# Tracing substitutions in a nanobody designed against a globin

The starting design was a 119-residue nanobody (VHH), modelled with all three of its CDR loops against a largely helical surface of a globin from *Blepharisma stoltei*. Every structure and outcome here was computed, not measured.

Target sequence, possibly one domain of the protein: MLYRYGNIEFWNHAIVILHEKLRSDPTLRHYFERRTPSEVQSINFAILKAGLGYADDNYEEVLKYAHQDRGITQDHMTRFITYLRQTLYEVGIEPEDINIIIGRISEYTPYIVDE

Starting design: QVQLVESGGGLVQAGGSLRLSCTASGRTSSVRSMAWFRQAPGKEREFLATVHLVVGSTYYMDSVKGRFTISRDKGKNTVYLQMDSLKPEDTAVYYCTAIGSDPDEPKYWGQGTQVTVSS

The predicted pose of the binder on its target:
């Protein structure tokens, strides 16, 4: 998957577009605004690891620790997935691959959403 | 329902430059990204570069990075491909593409413009 559409720079291009969509949603923007470059890089790597299938064993616990007590709801996660799907389409990723990426990330929902 | 027209192709000597233009018309308000591809005789279409029209982010394939620059005219639905340091290997038909906001819409393609780089 990673090299089918180019290299890491292609996926960074997609991530830039995703962040613009996230920061434009009043419900989500506080999770993504006012971040240091290091924090942004960590968020970007987490999305790519989960979505491209490079997550290690116990990545569920890493995500749970990172997202616990942040008030993330199912609605927040649904909005995030919607923006991710839109972004993947807009950068030219084939629908079949979009569904694979979305499916992988969606499986982490229980470890991200509070409740 | 988006039409794409490429222009600016032609014959140029190796080491020279050309600037391609692609103008979108029709239902252009839904267009989110535009890209350039090329196809040399007997080869498959090759992706070259893309720009997201809302965000402005760009991406280039390694084969053209540093030599080609994609840009846009914010007041118009026009993207450009500035091609510098051209090589005979760049000889191809160059195609403009567009992707809209609706995943049920097809990717749009222009008719292409010929670029020929002589040695």
């Amino acid at each position: 998957m990673l090299y089918r559409y180019g290299n890491i720079e292609f996926w960074n291009h997609a991530i830039v577009i995703l962040h613009e969509k996230l920061r434009s949603d009043p419900t989500l923007r506080h999770y993504f605004e006012r971040r240091t470059p290091s924090e942004v890089q960590s968020i970007n790597f987490a999305i790519l690891k989960a979505g491209l299938g490079y997550a290690d064993d116990n990545y569920e616990e890493v995500l749970k620790y990172a997202h616990q007590d942040r008030g993330i709801t199912q609605d927040h996660m649904t909005r995030f997935i919607t923006y991710l799907r839109q972004t993947l389409y807009e950068v030219g990723i084939e629908p079949e691959d979009i569904n694979i990426i979305i499916g992988r990330i969606s499986e982490y929902t229980p470890y991200i959403v509070d409740e | 329902q988006v039409q794409l027209v490429e222009s600016g192709g032609g014959l140029v000597q190796a080491g020279g430059s050309l600037r391609l233009s692609c103008t979108a018309s029709g239902r252009t308000s839904s267009v989110r990204s535009m890209a350039w591809f090329r196809q040399a005789p007997g080869k498959e279409r090759e992706f070259l570069a893309t720009v997201h029209l809302v965000v402005g982010s760009t991406y280039y394939m390694d084969s053209v990075k540093g030599r080609f620059t994609i840009s846009r005219d914010k007041g118009k639905n026009t993207v450009y491909l500035q091609m510098d340091s051209l090589k005979p290997e760049d000889t191809a038909v160059y195609y403009c593409t567009a992707i809209g906001s609706d995943p049920d819409e097809p990717k749009y393609w222009g008719q292409g413009t010929q670029v020929t780089v002589s040695s």

Residues are numbered sequentially along each chain, not by an antibody scheme. In the binder's CDR2, Y59 lay across target E9, F10 and H13. Binder T50 rested against that histidine, and S57 hydrogen-bonded to it. Binder V55 covered target I17 and E20, while H52 touched I17 and hydrogen-bonded to target E90.

CDR1 also met E90, with R32 against it and S33 bonded to its backbone. In CDR3, I99 and P103 leaned on target Y89, which formed hydrogen bonds with the backbones of D102 and E105. From the framework, K65 made a salt bridge with target E9, while D62 placed a like charge near that glutamate.

Each new design was made from, and compared with, the best so far, called the parent.

## S to L at position 57 and T to I at position 58

This pair of CDR2 substitutions ranked far worse than the starting design, and the nanobody could not be placed reliably. S57 had hydrogen-bonded to target H13, which T58 only grazed. Leucine cannot make that bond, a plausible cost, although the two substitutions were not separated.

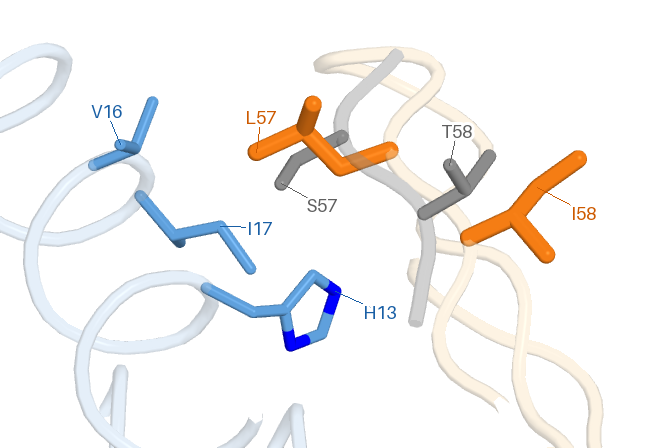
S to L at position 57 and T to I at position 58, with old side chains gray, new ones orange, and target H13, V16 and I17 blue. Here and below, any dashes link polar atoms that lie close in one sampled model; the discussion ignores those that don't recur across predictions.

## Y to L at position 59

With leucine at this CDR2 site, the modelled interface deteriorated. Like tyrosine, it touched target E9, F10 and H13, so the identity of its partners did not explain the result. A broad, flat ring may have covered them better than a branched chain.

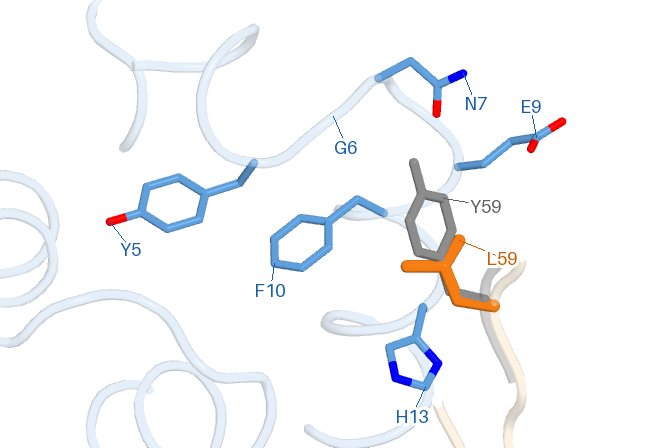
Y to L at position 59, near target E9, F10 and H13.

## P to G at position 106

Glycine here in CDR3 was predicted to be beneficial, and this design became the parent. Proline had made no lasting target contact, whereas the G106 backbone hydrogen-bonded to target Y89. The bonds from binder D102 and E105 to Y89 disappeared. Glycine is more flexible and has the backbone NH that proline lacks, so the loop may have settled more comfortably around the tyrosine.

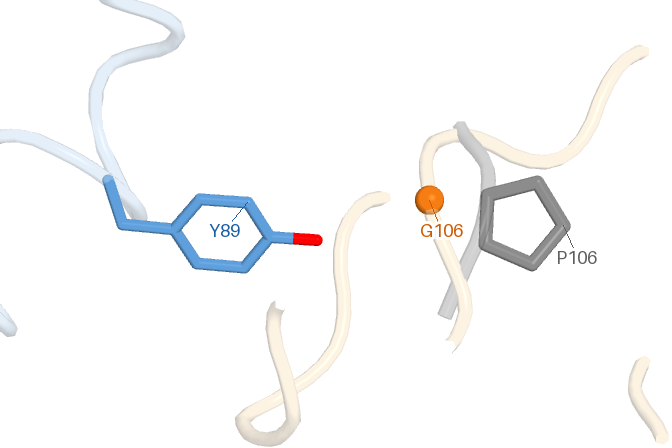
P to G at position 106, beside target Y89.

## T to Q at position 58 and Y to G at position 59

The calculation strongly disfavored these substitutions. In the parent, Y59 covered target N7, E9, F10 and H13 and hydrogen-bonded to N7; glycine merely brushed H13. The Q58 backbone gained a bond to H13, and binder F47, M61 and D62 reached target F10, G6 and N7, respectively. These scattered gains apparently could not replace the ring.

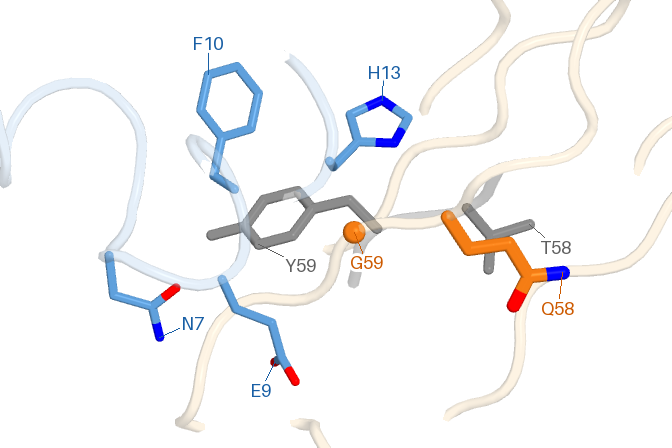
T to Q at position 58 and Y to G at position 59, with target N7, E9, F10 and H13.

## R to N at position 32

Asparagine in place of the CDR1 arginine underperformed in silico. It kept contact with target E90 and added a hydrogen bond, while binder D102 regained its backbone bond to Y89. Losing a positive charge near the glutamate may have outweighed both gains.

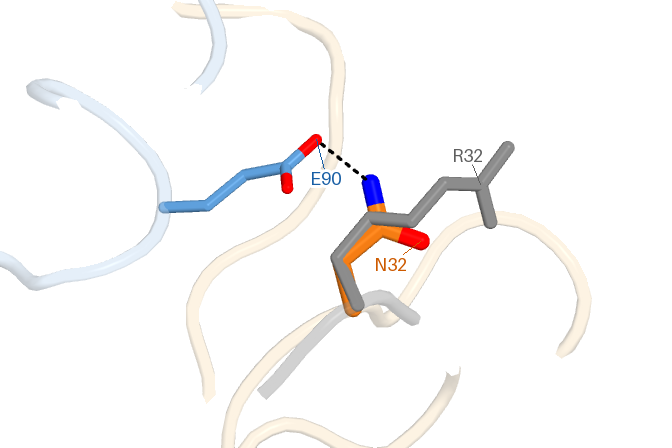
R to N at position 32, beside target E90.

## S to T at position 57 and Y to S at position 59

This design ranked worse than the parent. T57 touched target H13 and V16 but lacked serine's hydrogen bond to H13. S59 bonded to the backbone of target F10 and still met H13, yet gave up most of the ring's coverage. New contacts from binder M61, D62 and D102 seemingly did not make up for these losses.

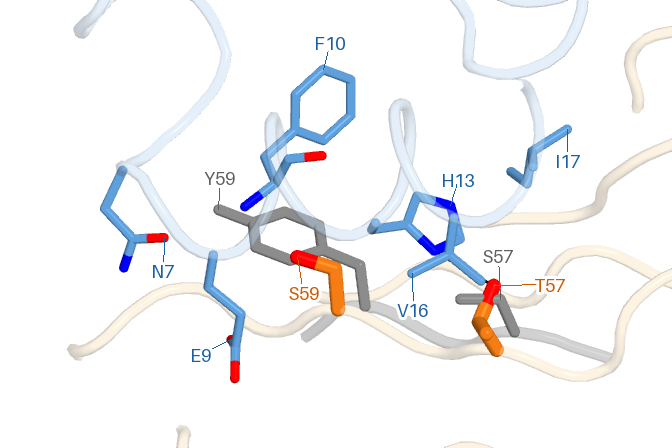
S to T at position 57 and Y to S at position 59, near target F10, H13 and V16.

## G to S at position 100

Serine at this CDR3 site was predicted to be neutral and was not kept. Glycine had skimmed target Y89 and E90, and serine skimmed only Y89, as might be expected at the edge of an interface. Binder D102 again recovered its bond to Y89 without evident benefit.

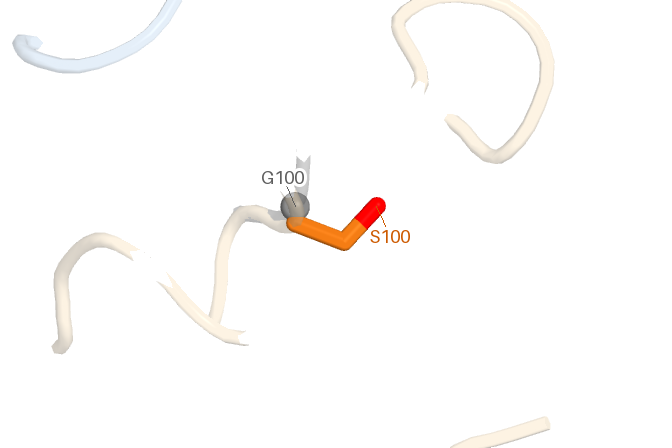
G to S at position 100, with no target residue close enough to draw.

## Y to D at position 59

Aspartate was predicted to be highly deleterious, leaving no dependable model of the complex. It removed the ring that had spanned target N7, E9, F10 and H13. In the parent's arrangement it would also put a negative charge near E9, probably adding repulsion.

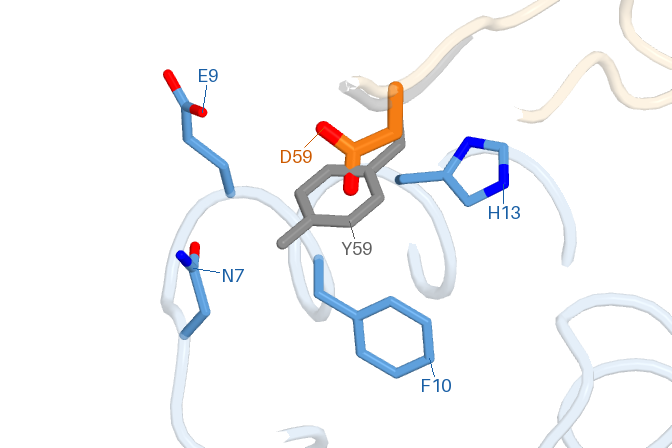
Y to D at position 59, laid onto the parent's pose beside target N7, E9, F10 and H13.

## S to G at position 33 and T to S at position 50

Shortening these two side chains made the design rank far worse, and its placement became uncertain. Glycine lacked the hydroxyl of S33, which had bonded to the backbone of target E90. Serine lacked the methyl group of T50, which had rested on target H13. Either loss could have mattered.

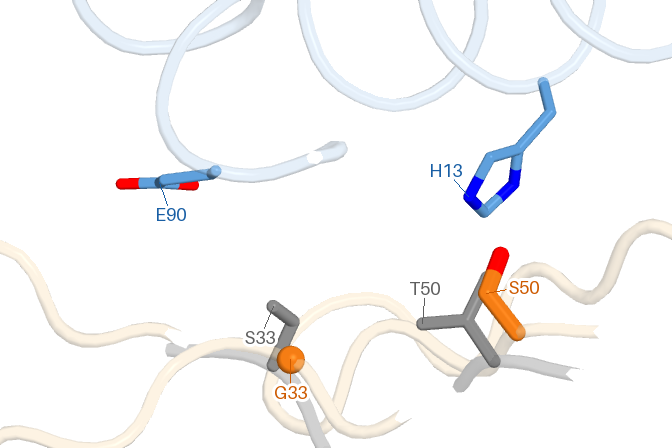
S to G at position 33 and T to S at position 50, with target H13 and E90.

## Y to H at position 59

Histidine was disfavored by the calculation. Its ring still met target E9, F10 and H13 but lost both the contact and the hydrogen bond with N7, while binder D102 regained its bond to Y89. A smaller, more polar ring seemed only a partial replacement for tyrosine.

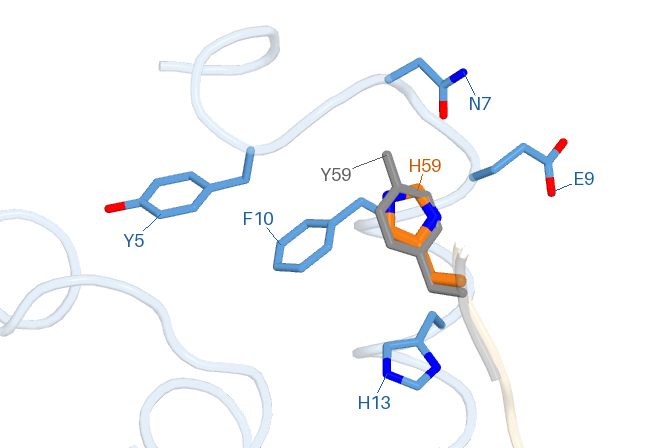
Y to H at position 59, near target N7, E9, F10 and H13.

## S to G at position 33 and I to L at position 99

The modelled interface deteriorated sharply with this pair. G33 lost the hydrogen bond to the backbone of target E90, and residue 99 shifted from target Y89 to E90, V91 and G92. Binder R32 and K107 gained salt bridges with target E90 and E94, respectively, though R32 also approached the positive K21. New salt bridges were thus no guarantee of a better prediction.

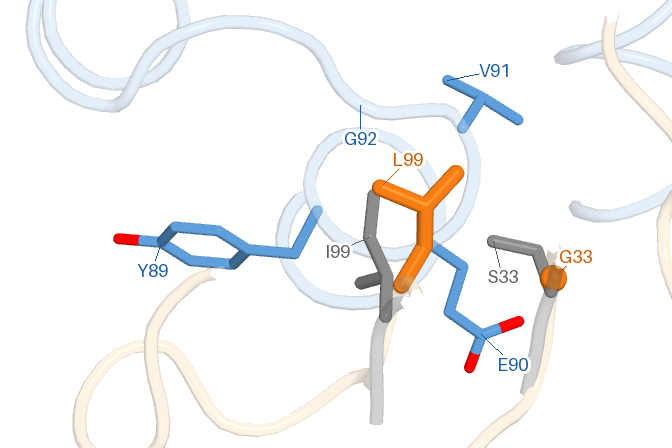
S to G at position 33 and I to L at position 99, with target Y89, E90, V91 and G92.

## Y to N at position 59 and I to A at position 99

These substitutions underperformed by a wide margin in silico, and no convincing arrangement emerged. Asparagine replaced the ring beside target F10 and H13, and alanine trimmed the side chain against target Y89. Removing nonpolar surface from both patches was a likely cause.

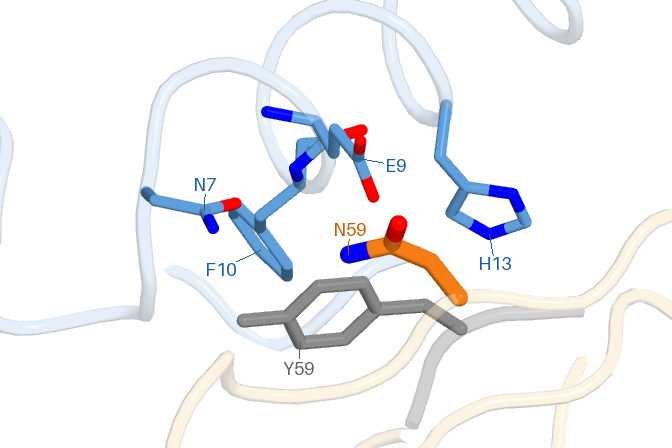
Y to N at position 59, with target N7, E9, F10 and H13.

## Y to H at position 59 and P to L at position 103

This combination ranked far worse, with no trustworthy placement. Histidine alone had caused a smaller setback on the same parent, which suggested an added cost from leucine. P103 had lain against target Y89, and its rigid ring may also have shaped CDR3.

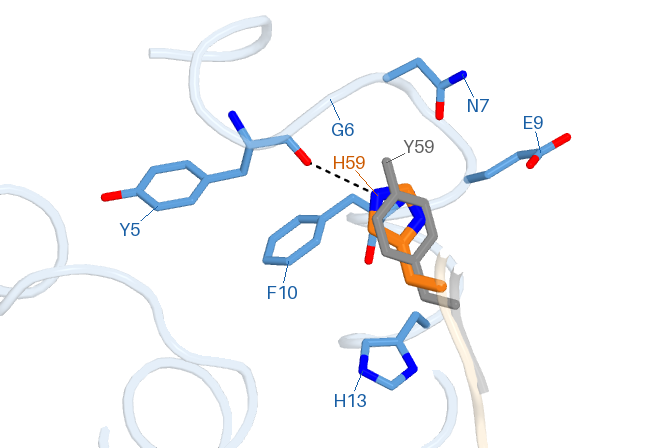
Y to H at position 59, among target Y5, G6, N7, E9, F10 and H13.

## H to L at position 52 and T to Y at position 58

The calculation heavily disfavored this CDR2 pair and could not settle on a complex. H52 had linked target I17 and E90. Leucine might preserve the nonpolar contact but could not hydrogen-bond to the glutamate. A bulky tyrosine where T58 had only grazed target H13 may also have interfered.

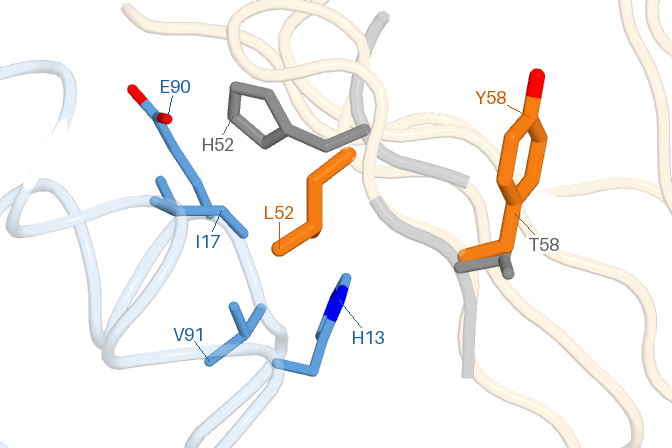
H to L at position 52 and T to Y at position 58, laid onto the parent's pose with target H13, I17, E90 and V91.

## Y to I at position 59

Isoleucine ranked far worse than the parent's tyrosine, and its contacts could not be assigned with confidence. Hydrophobicity alone appeared insufficient for the patch around target F10. A side chain that branches close to the backbone may be a poor match for the space a flat ring had filled.

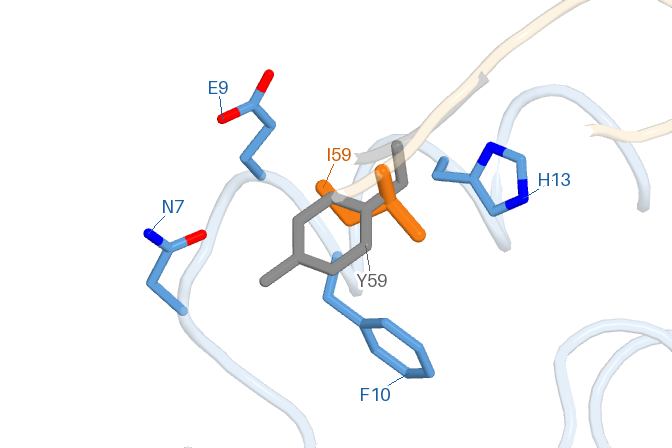
Y to I at position 59, near target N7, E9, F10 and H13.

## S to T at position 33 and Y to F at position 59

The modelled interface improved with this pair, and both were carried forward. T33 kept the hydrogen bond to the backbone of target E90 while adding a methyl group. F59 lost the bond to target N7 but still covered N7, E9, F10 and H13, and also reached R4. Tyrosine's hydroxyl therefore seemed dispensable, although neither substitution could be credited alone.

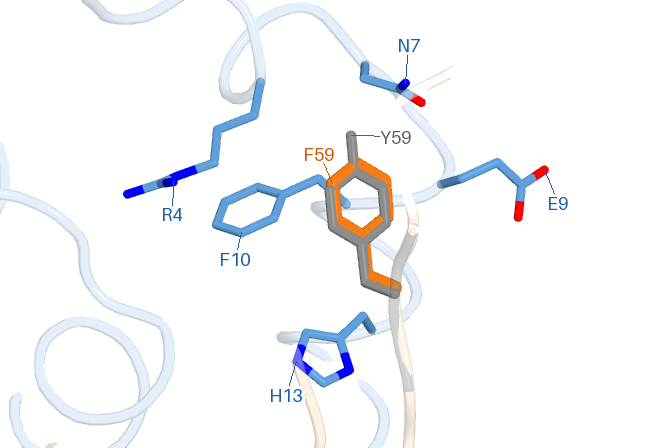
Y to F at position 59, with target R4, N7, E9, F10 and H13.

## T to D at position 50 and F to L at position 59

Together these were predicted to be strongly deleterious, and the nanobody had no well-defined position. Leucine had already fallen short of an aromatic ring at 59. Aspartate, replacing a threonine that lay against target H13, may have added the cost of partly burying a charge.

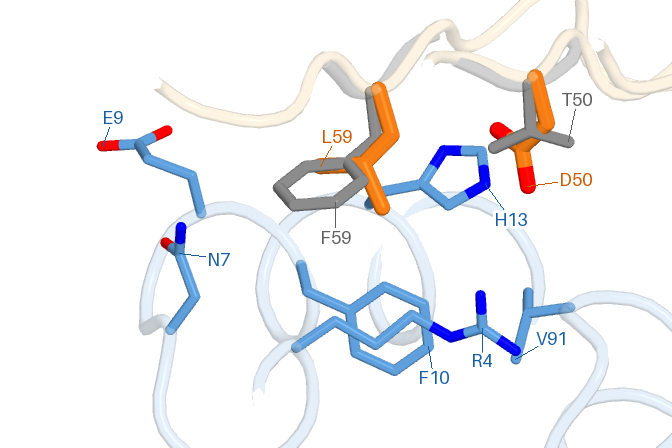
T to D at position 50 and F to L at position 59, laid onto the parent's pose near target E9, F10, H13 and V91.

## G to D at position 56 and I to Y at position 99

This design outperformed the parent in silico and replaced it. Where isoleucine had touched target Y89, Y99 lay against Y89 and E90 and hydrogen-bonded to the backbones of E90 and G92. Binder V55 gained contact with target V16, and R32 formed a salt bridge with E90 while nearing K21.

Position 56 made no persistent contact before or after. Tyrosine, offering both a ring and a hydroxyl, was thus the likelier contributor, though it was not tested alone.

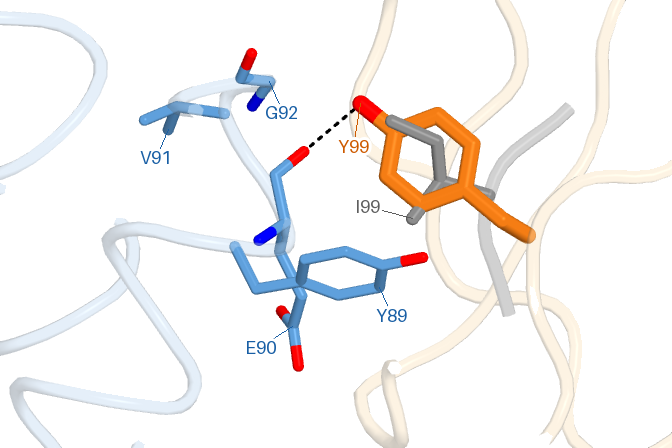
I to Y at position 99, with target Y89, E90, V91 and G92.

## S to E at position 57 and S to L at position 101

Replacing these serines was strongly disfavored by the calculation, which gave no reliable complex. S57 had hydrogen-bonded to target H13, while S101 in CDR3 had touched target Q86 and bonded to E90. Glutamate may have been too long for the first site, and leucine offered no hydroxyl for the second.

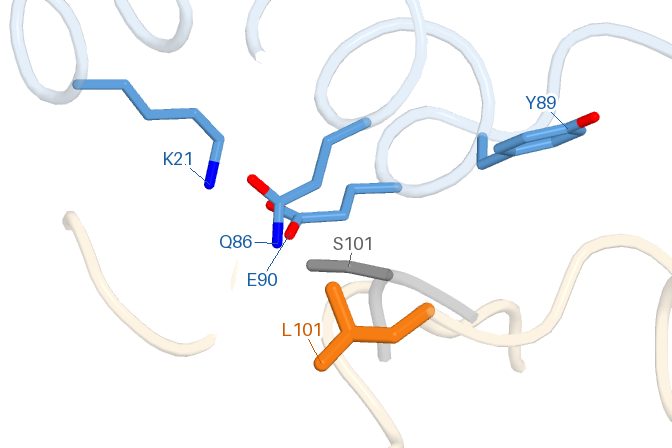
S to L at position 101, near target K21, Q86, Y89 and E90.

## The resulting design

The best design carried S to T at position 33, G to D at position 56, Y to F at position 59, I to Y at position 99 and P to G at position 106. It ranked far better than the start, and its interface was predicted with confidence.

Final sequence: QVQLVESGGGLVQAGGSLRLSCTASGRTSSVRTMAWFRQAPGKEREFLATVHLVVDSTFYMDSVKGRFTISRDKGKNTVYLQMDSLKPEDTAVYYCTAYGSDPDEGKYWGQGTQVTVSS

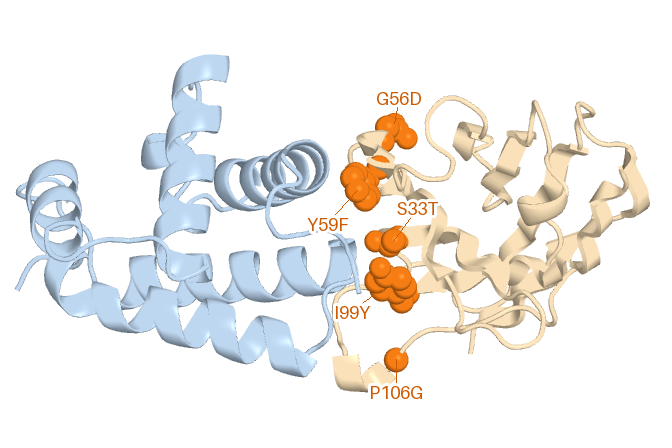
The whole final complex, with the target pale blue, the binder pale orange and side chains that differ from the start as orange spheres.

## What this target wants from a binder

The predictions favored an aromatic ring on each of two target patches. Binder position 59 did best with phenylalanine or tyrosine across target N7, E9, F10 and H13. At position 99, the best design used tyrosine to lie against target Y89 and E90 and bond to the nearby backbone. Around it, the calculation favored glycine at 106 and appeared to prefer proline at 103.

The favored designs also kept compact polar residues facing two target side chains and their backbone: T50 and S57 at target H13, and H52, S101 and a serine or threonine at 33 around target E90. Evidence for these came from paired substitutions, so their individual importance remained uncertain. Arginine at 32, also beside E90, was preferred to asparagine in a direct comparison.

The predictions argued against small, aliphatic or acidic residues at 59, against histidine there, and against combinations that removed hydrogen bonds to H13 or E90. Extra contacts elsewhere did not rescue designs that gave up these features.